The target was a DUF2218 domain-containing protein.

Target sequence: MPRSEARVATDRPHRYAKQLASHLGRRSETSWDEETGEGRLLFQNGTGSLTAVDGALLLSVESEAEHLDLLEDVVGRHLVRFGTKDELVVEWRRDTGEPGTSQRKAEDAE

Starting nanobody (VHH) binder, numbered sequentially along the chain: QVQLVESGGGMVQPGGSLRLSCAASGFTINSYYMSWVRRAPGKGPEWVSDILEYSGYTWYADSVKGRFTISRDNAKNTLYLQMNSLKPEDTALYYCARLDLELDSETYHWGQGTQVTVSS

Structure prediction before any mutation:
């Protein structure tokens, strides 16, 4: 199963992971274990994982290759939105050798 | 000013179809997390469907899955909800919403809603 991963440097990885799991859990099946710092996400098109480690939030998604960009965007876009003040950027790296996508806050048309 | 104007509601028989529109102004719809929410008589708000900014990934409540389709037309800056196989239980005031979600806050921008009535 093709897989994509991203490492997002932050001094608040647990806070971001908890919010991601909480918010995505309103729409998808999710779990979050506060003590281990690990979370899992179940999507229609694949799965995802969150791992809070010292200094970073580790993200992964796993799906058929044609769905990787979609799942990267689901997870990455939510994180970027929550991390607006920290100006978070998510850059994905795939095990398929293809370039992964990236997410950052786009300028608002307002 | 952020504004959302819903339209396309009406009265329809069970099994019928309607397409709701939400014209957005003051922002680019493609850049925001958008949602449809409905409020049935005597009930609180019920989430119906979401569409993610940019990629357009979608979610649906179980009660509408397979019958409703959320979409958007970025050139017209408009969000849509195609509703098929309508049931009396779908009778509600339907709202378009823009969700501004941050780590420590959630802000919702709502339209005024459009009424959908499904009755024989």
């Amino acid at each position: 199963m093709p897989r994509s991963e991203a490492r997002v440097a932050t001094d608040r990885p647990h806070r971001y992971a908890k919010q991601l799991a909480s918010h995505l859990g309103r729409r998808s099946e999710t779990s979050w274990d506060e003590e281990t710092g690990e979370g899992r996400l179940l999507f229609q098109n694949g799965t995802g994982s969150l791992t809070a480690v010292d200094g970073a939030l580790l993200l992964s998604v796993e799906s058929e290759a044609e769905h990787l960009d979609l799942l990267e965007d689901v997870v990455g876009r939510h994180l970027v939105r929550f991390g607006t003040k920290d100006e978070l950027v998510v850059e994905w790296r795939r095990d398929t050798g293809e370039p992964g996508t990236s997410q950052r806050k786009a300028e608002d048309a307002e | 000013q952020v504004q959302l104007v819903e339209s396309g509601g009406g009265m329809v028989q069970p099994g019928g179809s309607l397409r709701l529109s939400c014209a957005a102004s003051g922002f680019t719809i493609n850049s925001y997390y958008m949602s449809w929410v409905r409020r049935a008589p005597g009930k609180g708000p019920e989430w119906v469907s979401d569409i993610l900014e940019y990629s357009g990934y979608t979610w649906y409540a179980d009660s509408v899955k397979g019958r409703f389709t959320i979409s958007r037309d970025n050139a017209k800056n408009t969000l849509y909800l195609q509703m098929n196989s309508l049931k009396p239980e779908d009778t509600a005031l339907y709202y378009c919403a823009r969700l501004d979600l941050e780590l420590d806050s959630e802000t919702y921008h709502w339209g005024q809603g459009t009424q959908v009535t499904v009755s024989s």

Every structure and every statement about binding below comes from computation rather than experiment.

## Mutant 1: W59L

The CDR2 substitution W59L was predicted to leave binding about the same, and the starting design remained the parent. The tryptophan had rested against target residues R27, V74 and H78 and formed a hydrogen bond to S28, whereas leucine touched only V74. A few neighbouring contacts also lapsed, but binder Y33 gained hydrogen bonds to target R27 and H78, and binder Y57 to target D69. These adjustments may have compensated for the smaller nonpolar side chain.

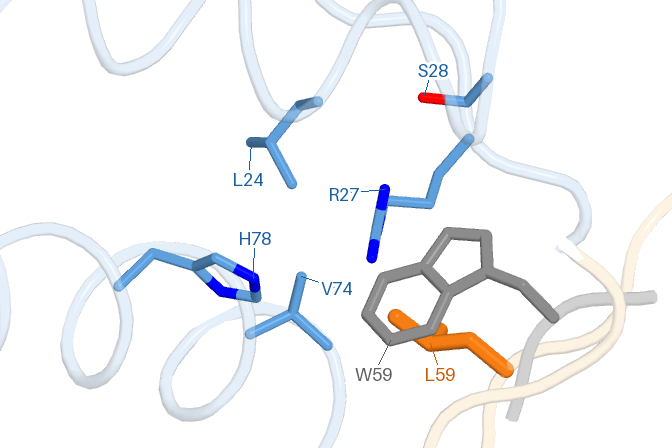
W59L beside target L24, R27, S28, V74 and H78, with the old side chain in gray, the new one in orange and target residues in blue. Throughout, dashed lines are the polar contacts of just the one model drawn; the description keeps to bonds found in a majority of the models.

## Mutant 2: R98N

R98N, in CDR3, was predicted to impair binding severely and was set aside. The arginine had made no persistent contact with the target, and the mutant could not be placed reliably in a complex, so contacts did not explain the loss. An arginine at the base of CDR3 may help shape the loop, a role that the shorter, neutral asparagine might not fill.

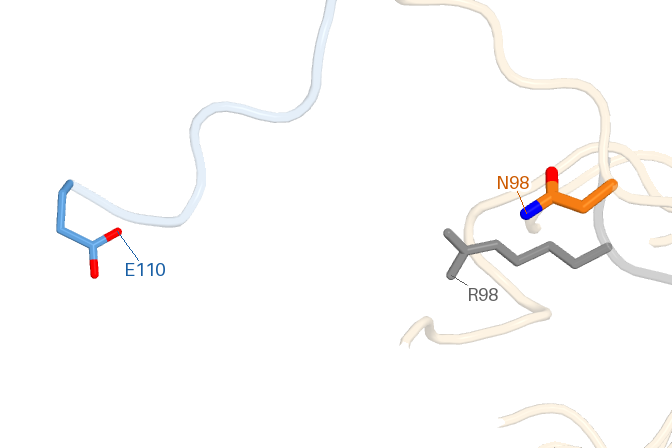
The binder substitution R98N, shown with target E110.

## Mutant 3: W59N

Placing asparagine at binder position 59 was predicted to impair binding, so the parent was kept. N59 stayed against target R27 and hydrogen-bonded to its backbone, but gave up the tryptophan's contacts with S28, V74 and H78. In CDR3, L103 lost its backbone bond to target R15 and its packing with F82, while the backbone of binder D104 gained a bond to target Q19. Since leucine had been tolerated, nonpolar cover for target V74 appeared to matter more than the indole ring itself.

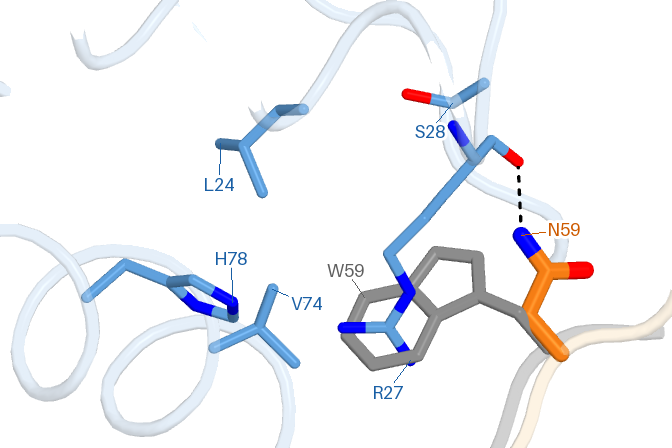
W59N with target residues L24, R27, S28, V74 and H78.

## Mutant 4: L101Y

L101Y was predicted to improve binding, and this CDR3 mutant became the parent. Leucine had lain against target H23 and F82. Tyrosine preserved both contacts and extended to H78 and R81, with no change elsewhere in the interface. A broad, flat ring suits histidine, phenylalanine and arginine neighbours, and it probably bridged these helical parts of the target more completely than leucine could.

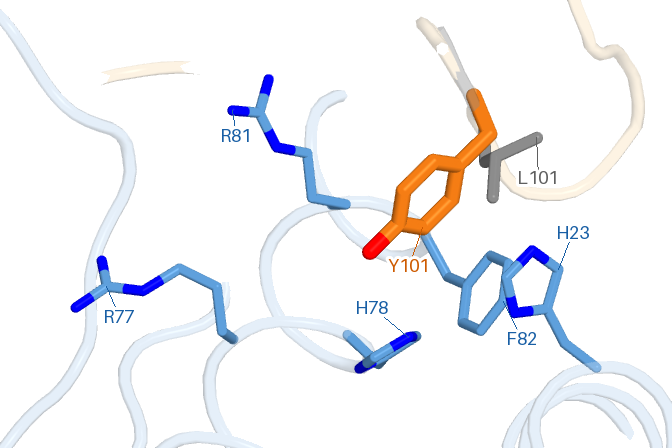
L101Y among target residues H23, R77, H78, R81 and F82.

## Mutant 5: L52Q

In CDR2, L52Q was predicted to impair binding and was not retained. The leucine had fitted against D73, V74 and R77 on a target helix, and glutamine exchanged all of this for a hydrogen bond to H78. Binder L103 also traded its packing against target F82 for a bond between their backbones. An amide must shed water on entering an interface, and the new bonds probably did not repay both that cost and the lost nonpolar contact.

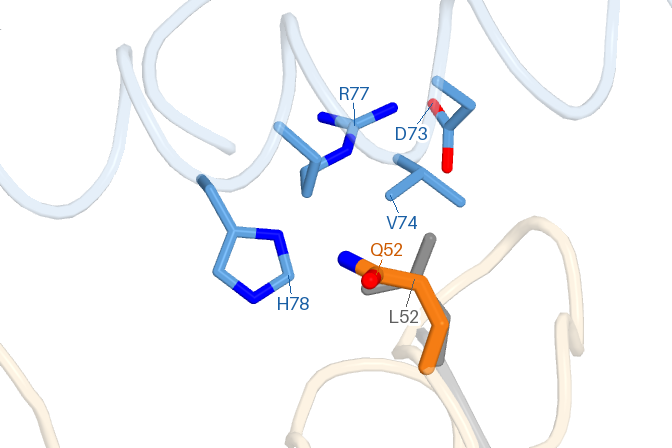
L52Q alongside target D73, V74, R77 and H78.

## Mutant 6: Y101H

Predicted binding was essentially unchanged by Y101H, and tyrosine stayed in the parent. Histidine still met target H23 and F82 but no longer reached H78 or R81. It instead leaned against target Q19 and hydrogen-bonded to Q19 and H23. Among other shifts, binder Y33 and W59 picked up target R81 and H78, respectively, while binder S31 lost its backbone bond to R81. The site apparently accepted either ring, with polar bonds and help from neighbours offsetting the smaller surface.

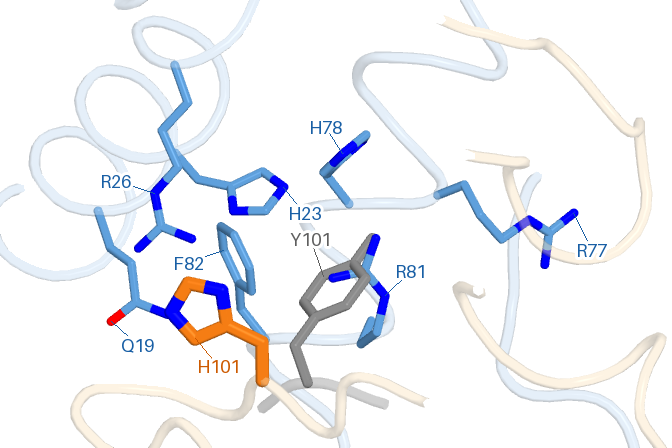
Y101H with target residues including Q19, H23, H78, R81 and F82.

## Mutant 7: Y33W

The CDR1 substitution Y33W was predicted to impair binding greatly, and the parent stood. Tyrosine had only grazed target R27 and H78, whereas tryptophan settled against H23 and H78. Meanwhile, binder L103 lost its packing with target F82 and formed a backbone hydrogen bond to it instead. The local contacts did not account for so large a penalty. One possibility is that the indole crowded a region already occupied by binder Y101.

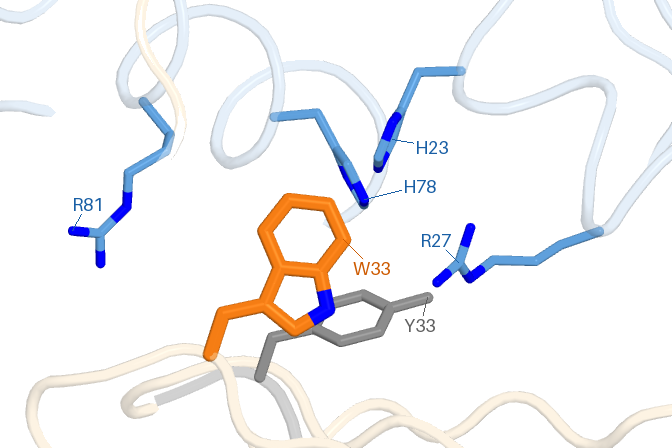
Y33W near target H23, R27, H78 and R81.

## Mutant 8: S55M

S55M, in CDR2, was predicted to improve binding and joined L101Y in the parent. Serine had engaged only target D73, through close contact and a hydrogen bond. Methionine gave up that bond but stretched along D69, L70 and D73, and binder Y57 moved its hydrogen bond from target N45 to the backbone of Q44. The long, flexible thioether side chain probably helped by covering target L70 and the carbon atoms of the nearby aspartates.

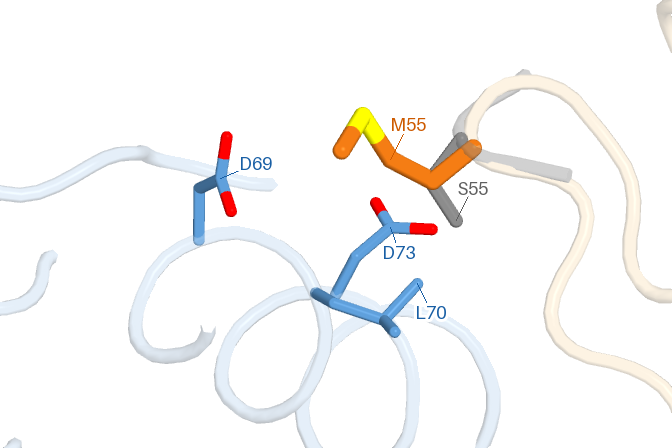
S55M beside target D69, L70 and D73.

## Mutant 9: E53D

Shortening an acidic CDR2 side chain through E53D was predicted to impair binding, and glutamate was kept. Both residues lay against target R77 and formed a salt bridge with R81. The mutant even added contact between binder Y33 and target H78, and a backbone bond from binder M55 to target D73. The contacts therefore gave no reason for the decline, although aspartate, shorter by a methylene group, may have reached the arginine with poorer geometry.

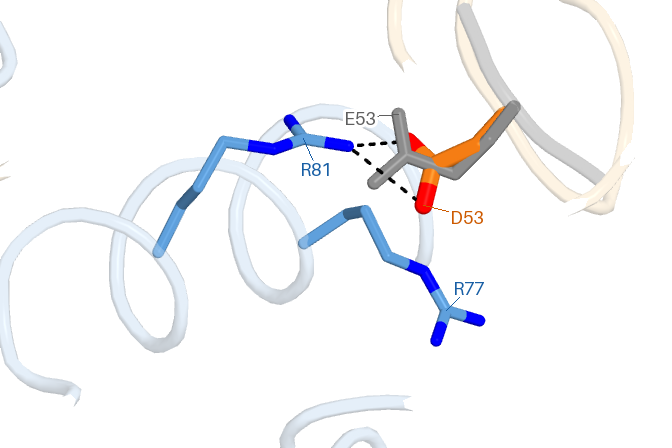
E53D with the target arginines R77 and R81.

## Mutant 10: M55H

M55H was predicted to impair binding sharply and was dropped. Histidine touched the same target residues as methionine, D69, L70 and D73, and its backbone gained a hydrogen bond to D73. The only contact lost was the bond from binder Y57 to the backbone of target Q44, which hardly explained the size of the effect. A rigid, polar ring may have conformed to this helix surface less well than a flexible, nonpolar chain.

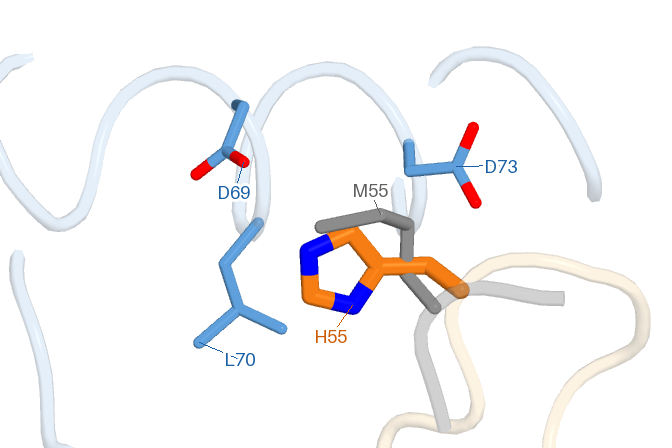
M55H next to target D69, L70 and D73.

## Mutant 11: T28Y

No appreciable change in binding was predicted for T28Y, which was not carried forward. Neither threonine nor tyrosine made lasting contact with the target from this CDR1 position, and the rest of the interface was undisturbed. The added aromatic surface presumably had nothing to engage.

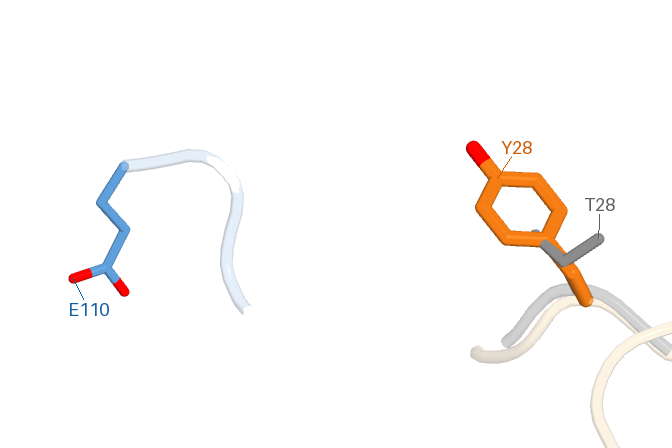
The binder substitution T28Y, shown with target E110.

## Mutant 12: L52W

Enlarging binder position 52 with L52W was predicted to impair binding severely, leaving the parent in place. Leucine in this parent contacted target V74 and H78. Tryptophan kept both and also reached L24, so the penalty did not come from any missing contact. More likely, the bulky indole fitted poorly in the space between CDR2 and the target helices. Touching more of a target does not necessarily mean matching its shape.

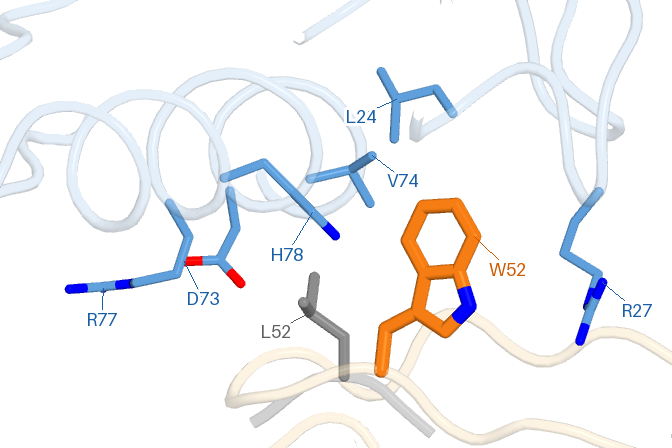
L52W among target L24, R27, D73, V74, R77 and H78.

## Mutant 13: M55T

The substitution M55T was predicted to impair binding strongly, and methionine was retained. Threonine behaved much as the original serine had, touching and hydrogen-bonding to target D73 while losing contact with D69 and L70. New packing of binder Y33 with target H78, and of binder D50 with target R27, did not make up the difference. Together with the serine and histidine results, this suggested that position 55 needed both reach and a pliable, nonpolar side chain.

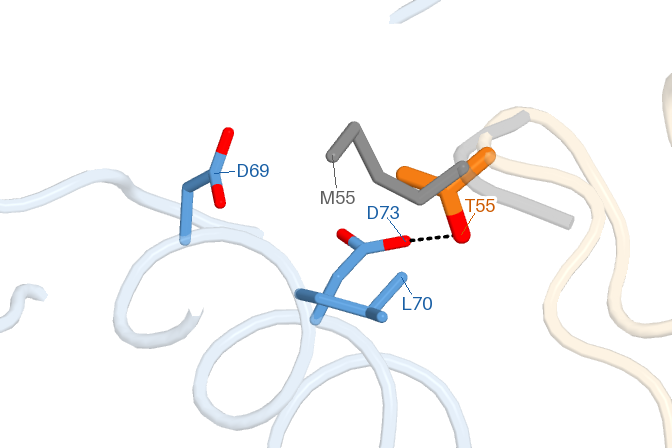
M55T with target residues D69, L70 and D73.

## Mutant 14: Y57R

Y57R, in CDR2, was predicted to impair binding greatly and went no further. The tyrosine had nestled against a hydrophobic patch formed by target F43, L70 and V74 while hydrogen-bonding to the backbone of Q44. No dependable binding arrangement emerged for the mutant, so the arginine's contacts were unknown. A charged group would plausibly be a poor replacement for an aromatic ring on so nonpolar a surface.

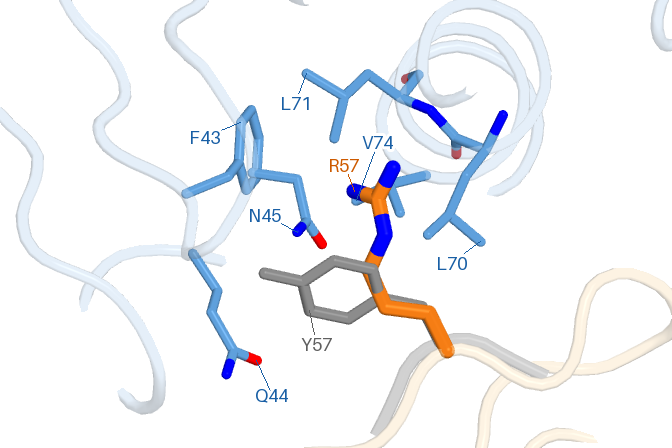
Y57R superimposed on the parent's pose, with target F43, Q44, N45, L70, L71 and V74.

## Mutant 15: L52V

Trimming binder position 52 with L52V was predicted to improve binding, and the mutant became the parent. Valine kept leucine's contact with target H78 but lost that with V74. The gains appeared around it: binder Y33 met target H78, the backbone of binder M55 bonded to target D73, and binder Y57 reached target L71. A compact nonpolar residue may have let its neighbours settle closer, a reading consistent with the losses for polar glutamine and bulky tryptophan.

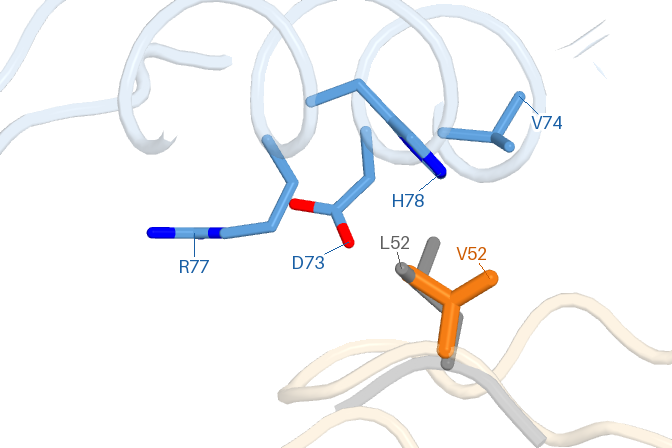
L52V alongside target D73, V74, R77 and H78.

## Mutant 16: E106D

In CDR3, E106D was predicted to impair binding severely and was not adopted. Aspartate preserved the glutamate's salt bridge with target R26, but binder L103 lost both its backbone hydrogen bond to target R15 and its packing against F82. Maintaining the salt bridge with a shorter side chain may have pulled the loop out of position, so that the cost fell on a nearby residue.

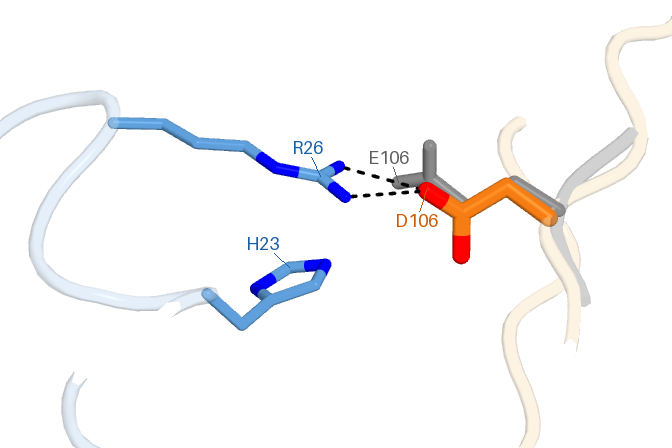
E106D near target H23 and R26.

## Mutant 17: E53D

E53D, now made in the parent carrying V52, was predicted to impair binding drastically, and the parent was unchanged. Glutamate had still rested against target R77 and paired with R81, but this time the aspartate mutant yielded no reliable model of the complex. Its losses in both backgrounds suggested that side-chain length mattered as well as charge. Why the penalty was larger here remained unclear.

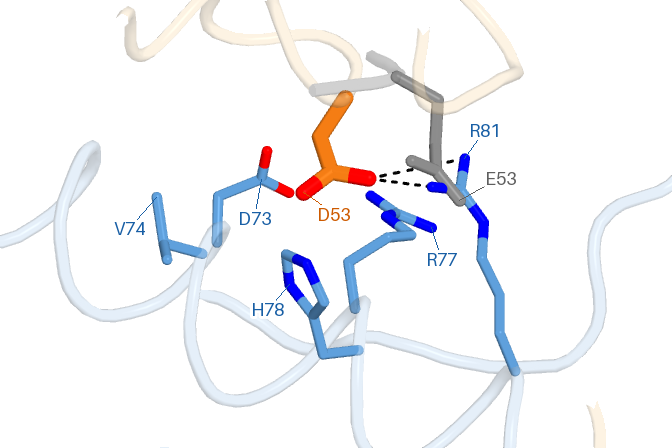
E53D with target D73, V74, R77, H78 and R81.

## Mutant 18: D50Y

The CDR2 substitution D50Y was predicted to impair binding sharply, so aspartate stayed. Tyrosine lay against target R27 but could not replace the salt bridge that aspartate had made with it. Binder W59 lost its contacts with target L24 and S28 and met Q44 instead, and binder M55 lost its backbone bond to target D73. New backbone bonds from binder Y60 and E102, to target Q44 and Q19 respectively, did not compensate. Both the missing charge and the added bulk probably contributed.

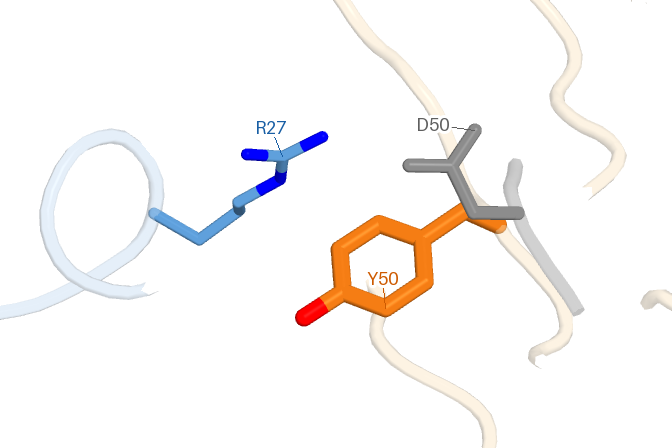
D50Y beside target R27.

## What the predictions favored

The best design in the series was mutant 15, which carried L52V/S55M/L101Y. Its interface was modelled with confidence, and it was predicted to bind far better than the starting nanobody.

Final sequence: QVQLVESGGGMVQPGGSLRLSCAASGFTINSYYMSWVRRAPGKGPEWVSDIVEYMGYTWYADSVKGRFTISRDNAKNTLYLQMNSLKPEDTALYYCARLDYELDSETYHWGQGTQVTVSS

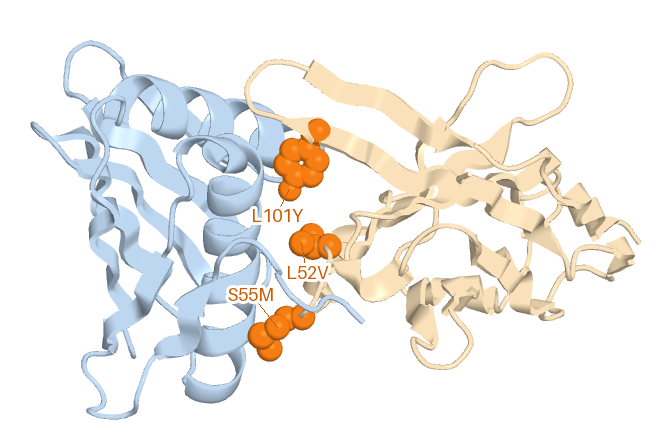
The whole final complex, with the target in pale blue, the binder in pale orange and the side chains of L52V/S55M/L101Y as orange spheres.

In CDR2, the predictions favored nonpolar side chains sized to the target's helical surface: compact valine at 52 against H78, flexible methionine at 55 along D69 and D73, and tyrosine at 57 on the patch of F43, L70, L71 and V74. Binder position 59 accepted tryptophan or leucine over target V74. In CDR3, they favored a ring at 101, tyrosine or histidine, against target H23 and F82.

Acidic binder residues completed the interface, with D50, E53 and E106 pairing with target R27, R81 and R26, respectively. Binder L103 and D104 engaged target R15, and binder W47 met target R27, though none of these was varied.

The predictions argued against shortening either glutamate, adding bulky rings at binder positions 50 or 52, or enlarging the ring at 33. They also disfavored the polar or charged replacements tried at 52, 55, 57 and 59, and supported keeping binder R98 even though it had no lasting contact with the target.